# Mutating a minibinder against a Ramlibacter HAD domain protein

The target is a HAD domain-containing protein from Ramlibacter, possibly a single domain of it. The site spans several loops and the neighboring helices.

Target sequence: MRRVLYLDFDGVLHPATCEPHQRFSRAASLAQALAPFACELVISSSWRFAEPLPGLLRLLPAELARRVTGCTGEAVLGRHAREREILAHACGPDGAADWRALDDSSGEFSDHTRLVACDPDTGFNAEQARRLAEWLGA

Starting binder, 69 residues: MTEEERLRRAMEILLPYLKKLRRIAAGGLTDEAIRRLYAEYAERRRRHGLPVAPPEEFRAAVERFAARL

Co-folded model of the target and the binder:
């Protein structure tokens, strides 16, 4: 069964507020956490509006880049915008029924059952790695 | 120029920074927060060889967009 993780960058792959040298500092940890499992990545980050997909892939470790199948689509404004962007992709032709979001903006989601929430001050850590293993190991 | 056109122009500048803008708007639109965001925007634009909007145009875009968040 296809499993899709919607991947945000800011507050996930690095702290939400960070120095340039801290950018993507958590990416290797995510790659390691996913290594035992098969899942696809779809980029949900606003970075998709500043970088074409090949450019986004060059920012990621190869282990993550190889899992990326695309990005979410156009920006949506208003309440729970991130969730609505993800749902549009998940319900579309390239989506899968079994998905989770890796994101630090809990206020952007009305339904947290599919949200693997990151701490914006640290980004991805062992707590999210355990939650991902529970999902992907089932 | 209509308000819709002004918003669209603000979105063209600010779409890459939507998440950071929501965080800044929730915590307060301070000069320091806007300057910090502008520095990131300008750095990225220069790295790609693209025009950089002046600081005052960027601030106006931030203020317009924040009113919609």
């Amino acid at each position: 069964m296809r499993r899709v993780l919607y991947l945000d960058f800011d507050g996930v792959l690095h702290p939400a507020t960070c120095e340039p040298h801290q950018r993507f500092s958590r990416a290797a940890s995510l790659a390691q956490a996913l290594a035992p499992f098969a899942c696809e990545l779809v980029i949900s980050s606003s970075w998709r509006f500043a970088e074409p997909l090949p450019g986004l892939l060059r920012l990621l470790p190869a282990e993550l880049a190889r899992r990326v199948t695309g990005c979410t689509g156009e920006a949506v404004l208003g309440r729970h915008a991130r969730e609505r962007e993800i749902l549009a992709h998940a319900c579309g032709p390239d989506g899968a029924a079994d998905w989770r979001a890796l994101d630090d903006s809990s206020g952007e989601f009305s339904d947290h059952t599919r949200l693997v929430a990151c701490d914006p001050d640290t980004g991805f850590n062992a707590e999210q790695a355990r939650r991902l293993a529970e999902w992907l190991g089932a | 120029m209509t308000e819709e056109e002004r918003l669209r122009r603000a979105m063209e500048i600010l779409l890459p920074y939507l998440k950071k803008l929501r965080r800044i708007a929730a915590g307060g639109l301070t000069d320091e927060a806007i300057r910090r965001l502008y520095a990131e925007y300008a750095e990225r634009r220069r790295r790609h060889g693209l025009p950089v909007a002046p600081p005052e145009e960027f601030r106006a875009a931030v203020e317009r967009f924040a009113a919609r968040l």

On the target, acidic D8, D10, D103 and D104 lie alongside a helical stretch bearing W47, F49 and A50, and a loop carrying E74 and L77. All structures and outcomes here come from computational prediction and may not reflect real binding. Each variant is compared with the baseline, the best design so far, which changes only where stated.

## L15K/H48Q

Should L15K/H48Q be adopted, the target is predicted to be held more tightly. Like the leucine, the lysine in helix 1 lies against target F49, but its amine also pairs with target E74. Position 48 trades a hydrogen bond to target E51 for one to the A50 backbone, and binder R44 gains a salt bridge to E51. Either mutation could be responsible, and both enter the baseline.

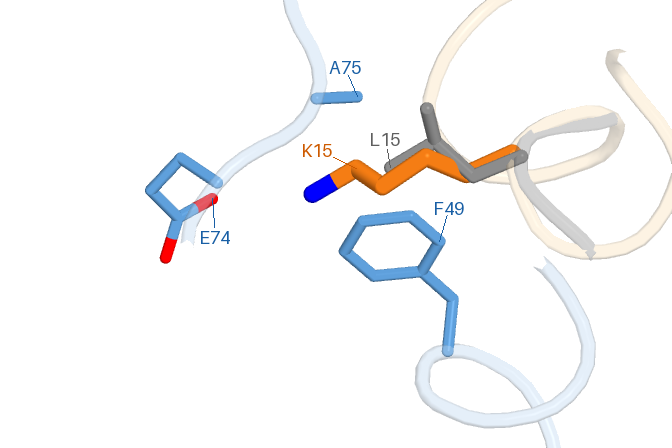
L15K beside target F49, E74 and A75, with the old side chain gray, the new one orange and target residues blue. Throughout, dashed lines are the polar contacts of just the one model drawn; the text counts only contacts that most of the models share.

## M11K/R44F

With M11K/R44F, predicted affinity falls sharply. The model cannot place this binder with confidence. In the baseline, M11 rests on target L77, while R44 touches target A50 and pairs with E51. A charge beside leucine may be costly, but the mutations cannot be separated.

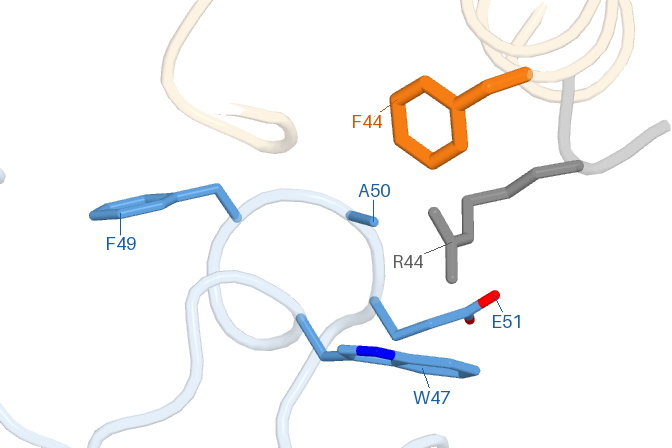
R44F with target W47, F49, A50 and E51.

## R44F/P54S

Expected affinity after R44F/P54S is greatly reduced. F44 gives up the arginine's hold on target A50 and E51 and finds no stable replacement. Loop position 54 has no consistent contact either way, though losing proline could loosen the binder.

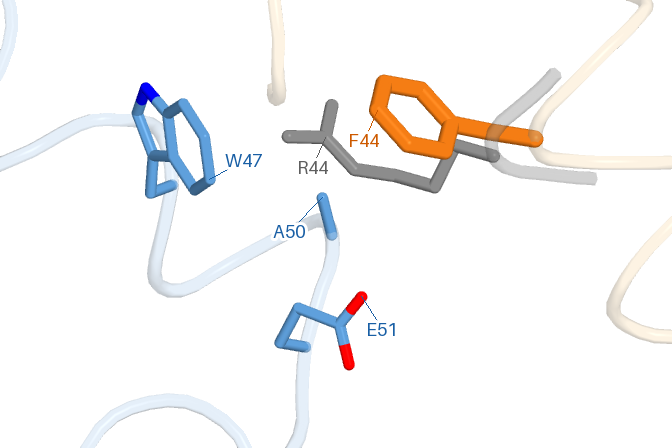
R44F with target W47, A50 and E51.

## L7F/R44F

At a glance, L7F/R44F seems to hurt predicted binding badly. Yet F7 reaches target L77, which the leucine did not reliably do, and F44 lies against target W47, A50 and E51. The arginine's salt bridge is gone, but otherwise the contacts offer little explanation.

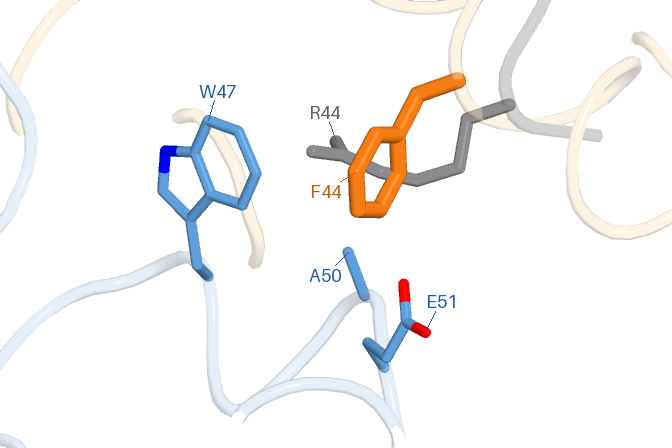
R44F near target W47, A50 and E51.

## K19R/K20L

Should K19R/K20L be adopted, the modelled grip becomes far weaker. No reliable pose emerges. In the baseline, K19 pairs with target D8, D103 and D104 and hydrogen-bonds to the D10 backbone, while K20 pairs with the D10 side chain. Arginine may be too bulky for this acidic cluster, and leucine cannot offset its charge.

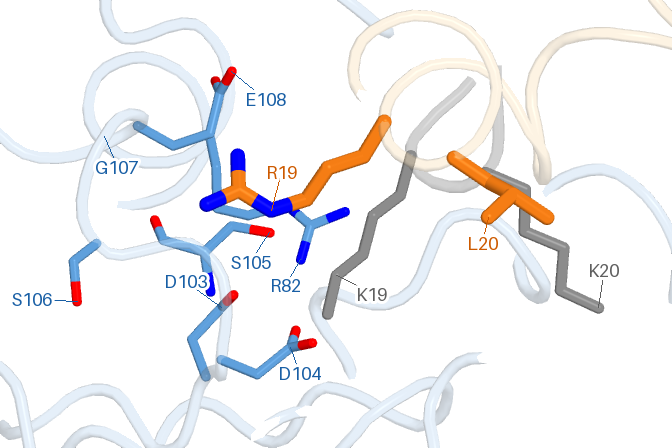
K19R/K20L, laid onto the baseline pose, with target R82 and D103 through E108.

## K15L/Q48K

Through K15L/Q48K, computed affinity falls. The restored leucine keeps target F49 but loses E74. K48 forms a salt bridge to target E51 while binder R44 and R47 lose theirs, which suggests that the added charge merely competes for the same partner.

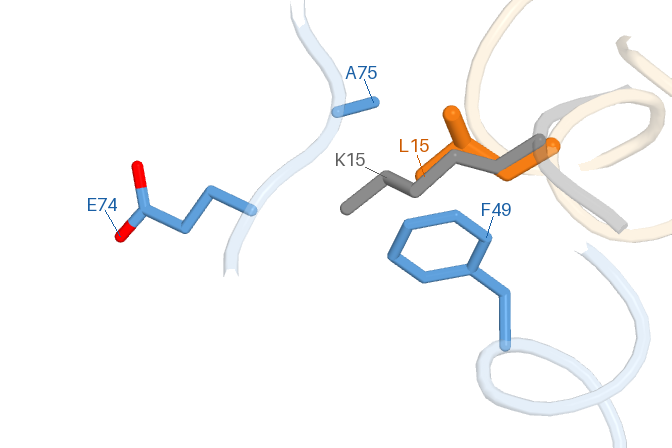
K15L with target F49, E74 and A75.

## K15I/Q48R

Predicted affinity after K15I/Q48R is much reduced. The binder's placement is uncertain, so its new contacts cannot be read. Isoleucine has no charge to offer target E74, and arginine replaces the glutamine that bonded to the target A50 backbone.

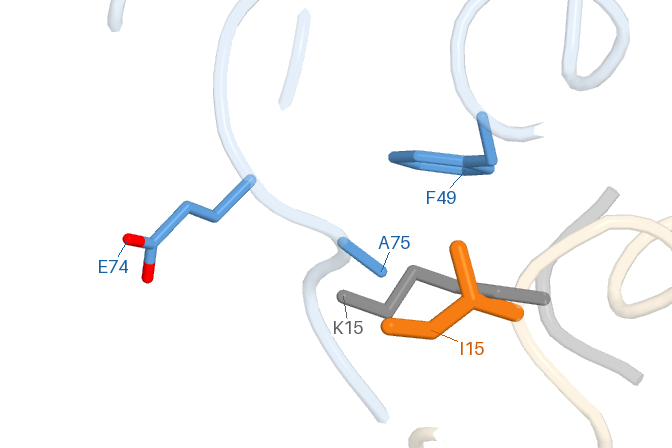
K15I with target F49, E74 and A75.

## Y17Q/R44F

A first look at Y17Q/R44F suggests that it helps predicted binding. F44 settles against target W47 and A50, a nonpolar surface suited to an aromatic ring. Binder E40 gains a salt bridge to target R23, and binder Q48 shifts from the A50 backbone onto E51. Position 17 only grazes target S46 before and after, so the contacts do not show why R44F fares better in this company. Both mutations join the baseline.

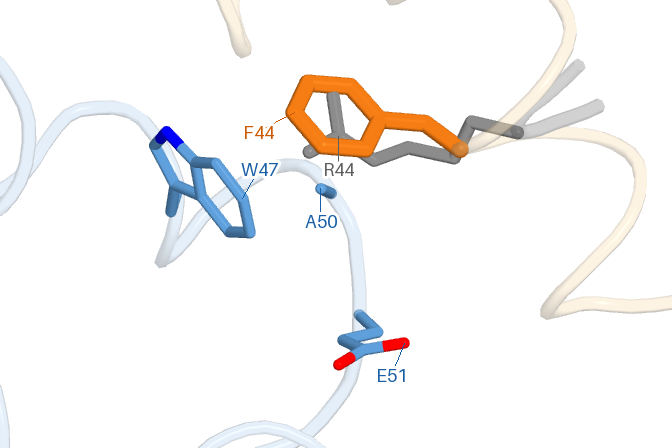
R44F alongside target W47, A50 and E51.

## K20Y/E40I

Should K20Y/E40I be adopted, the target is expected to be held far more weakly. The model finds no convincing pose. The mutations remove the charges that paired K20 with target D10 and E40 with target R23, and either loss could matter.

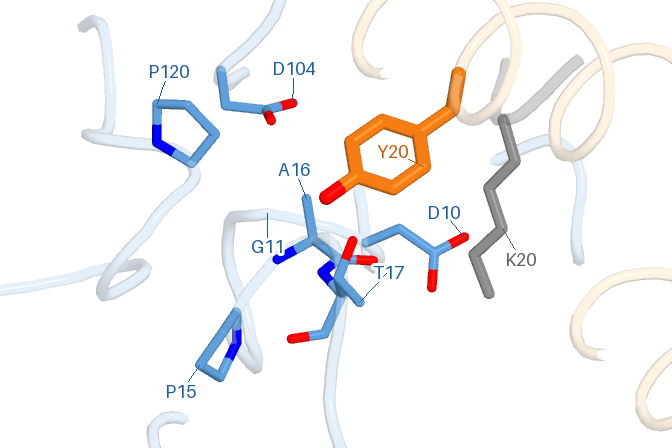
K20Y, laid onto the baseline pose, with nearby target residues including D10, T17, D104 and P120.

## K15L/Q48K on the current baseline

When K15L/Q48K is introduced here, predicted affinity drops steeply. This time there is no dependable pose. Leucine again cannot pair with target E74, and the glutamine that hydrogen-bonded to and lay against target E51 is gone.

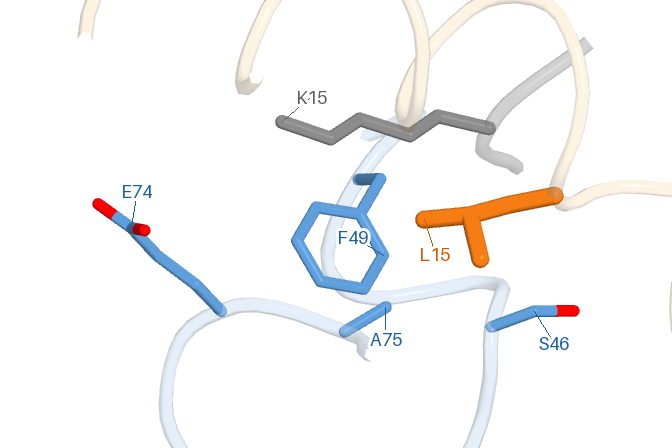
K15L with target S46, F49, E74 and A75.

## E43R/L69Q

Modelled affinity after E43R/L69Q is reduced. Reversing the charge at 43 breaks its salt bridge to target R23, and binder K20 loses target D10. Terminal Q69, previously a leucine without stable contact, just brushes target L77 and G78. Gains elsewhere, including binder L7 on target L77 and binder R22 with target E85, apparently do not compensate.

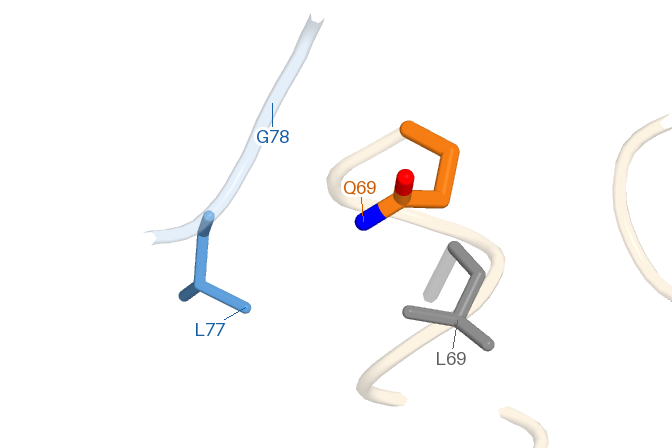
L69Q with target L77 and G78.

## E40D

On a quick pass, E40D seems to hurt predicted binding severely. Aspartate keeps the charge but is a methylene shorter, and it scarcely reaches target R23, with which the glutamate formed a salt bridge. Binder Q48 also stops resting against target E51. Side-chain length appears to matter here.

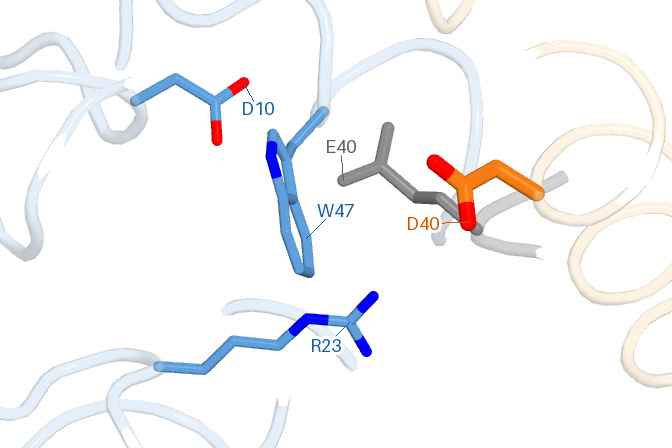
E40D with target D10, R23 and W47.

## R36A/E40D

Should R36A/E40D be adopted, the computed hold is much weaker. Alanine forfeits the arginine's contact with target T17 and its salt bridge to target E19. D40 does pair with target R23 this time, so aspartate can span the gap, though perhaps only with a less favorable fit.

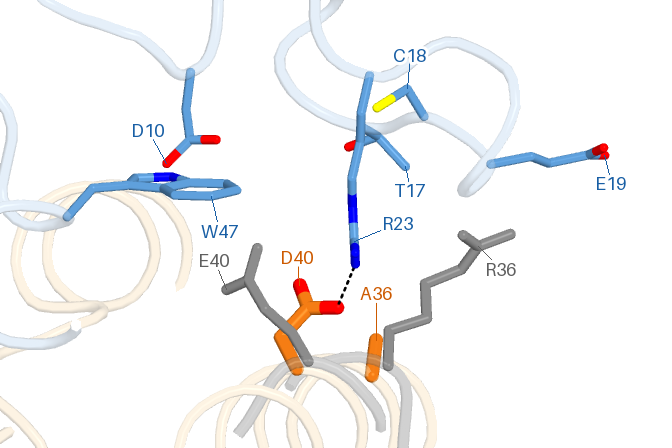
R36A/E40D with target D10, T17, C18, E19, R23 and W47.

## R22Y/E40D

With R22Y/E40D, expected affinity falls a long way. The pose is too uncertain to interpret. Tyrosine replaces an arginine that hydrogen-bonded to the target V76 backbone, but E40D is damaging by itself, so this says little about position 22.

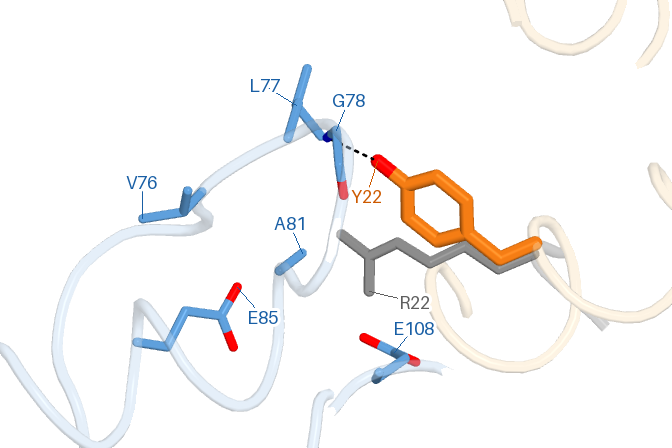
R22Y with target V76, L77, G78, A81, E85 and E108.

## Q48R

Predicted affinity after Q48R is lower. The arginine lies against target P52, giving up the glutamine's hydrogen bond and close fit with E51. Although that glutamate is nearby, the positive charge gains no salt bridge.

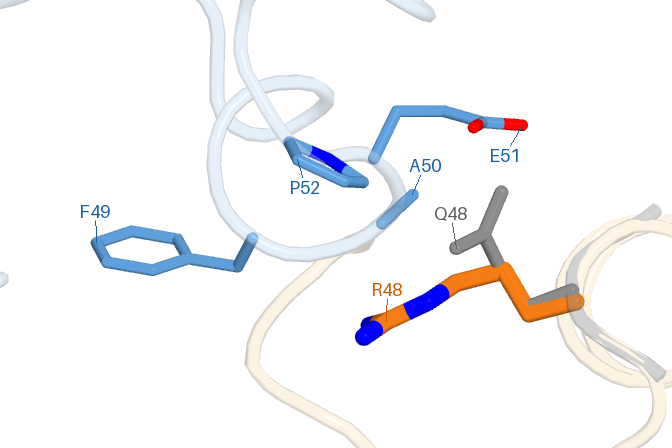
Q48R with target F49, A50, E51 and P52.

## E43N

At first sight, E43N seems to hurt predicted binding greatly. The shorter, neutral asparagine loses the salt bridge to target R23 and makes no lasting contact. Binder Q48 also moves from target E51 back to the A50 backbone. Together with the E43R variant, this suggests that position 43 needs its negative charge.

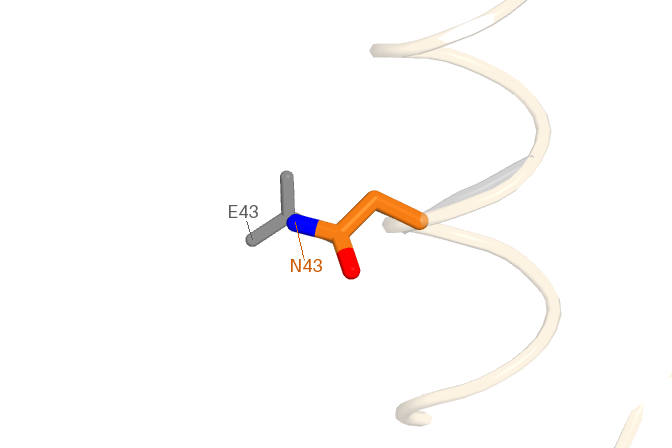
E43N, with the old binder laid onto the new pose and no target residue close enough to draw.

## L7F

Should L7F be adopted, the target is predicted to be held more tightly. The larger ring reaches target L77, where leucine made no consistent contact, plausibly extending the hydrophobic patch formed with binder M11. Binder R22 also gains a salt bridge to target E108. The mutation is carried into the baseline.

This design differs from the earlier L7F/R44F variant only by Y17Q. That mutation therefore matters considerably in this background, although its slight contact with the target does not explain why.

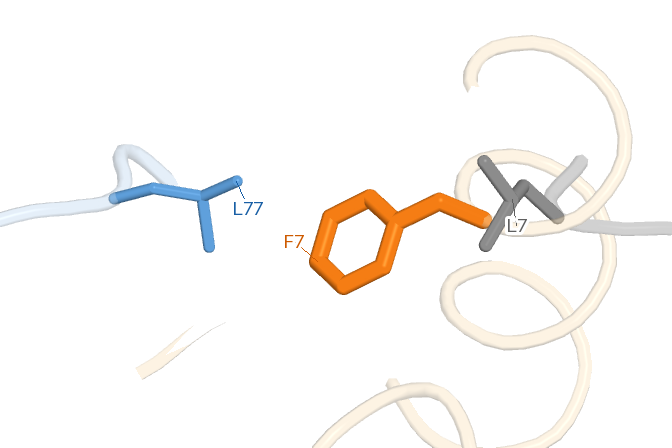
L7F with target L77.

## E40D/Q48H

Through E40D/Q48H, modelled affinity falls sharply. No trustworthy pose is found. The variant shortens the glutamate that pairs with target R23 and replaces the glutamine lying against target E51. E40D could account for the loss alone.

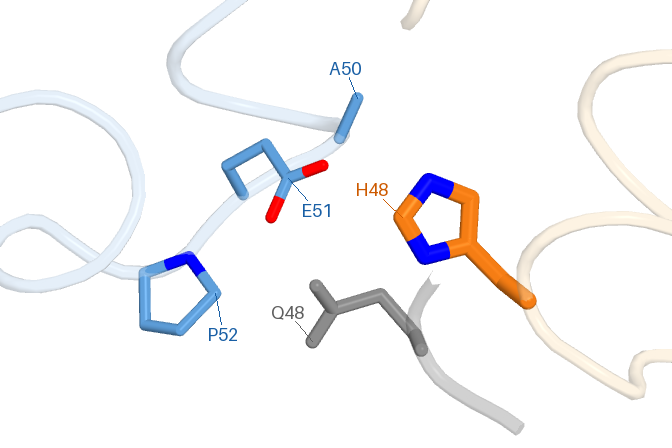
Q48H with target A50, E51 and P52.

## The final design and what the target favors

The best design is L7F/L15K/Y17Q/R44F/H48Q. It is predicted to bind far better than the starting design, with a confidently modelled interface.

Final sequence: MTEEERFRRAMEILKPQLKKLRRIAAGGLTDEAIRRLYAEYAEFRRRQGLPVAPPEEFRAAVERFAARL

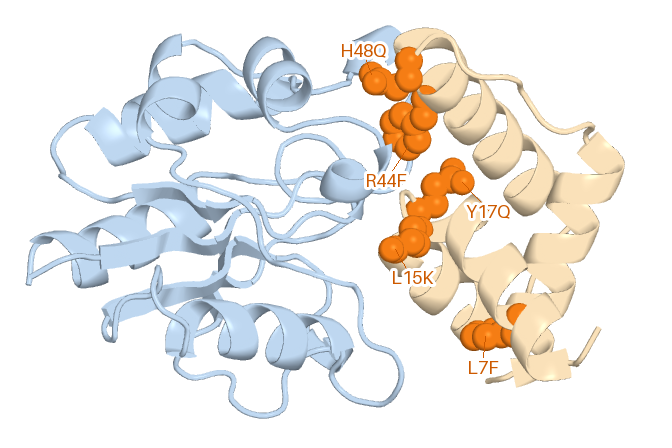
The final complex, with the target pale blue, the binder pale orange and the mutated side chains as orange spheres.

The predictions favor positive charges on helix 2 facing the target's acids. Binder K19 engages target D8, D103 and D104, binder K20 meets D10, binder R22 meets E108, and binder R23 meets D104. Helix 3 supplies glutamates at 40 and 43 for target R23, and arginines at 36 and 47 for target E19 and E51. The evidence is most direct for the glutamates, since the basic residues were changed only alongside other positions or not at all.

Around these charges, the models favor nonpolar contacts: binder F7 and M11 on target L77, binder P16 on target F49 and A50, and binder F44 on target W47 and A50. F44 is favored only in designs that also carry Q17. Lysine suits position 15, apparently because it can lie along target F49 and still reach E74, while neutral glutamine suits position 48.

The predictions argue against shortening E40, removing the negative charge at 43, or putting a positive charge at 48. Variants that replace K19 or K20, or return a hydrophobic residue to position 15, also fare poorly, though always with a second mutation present.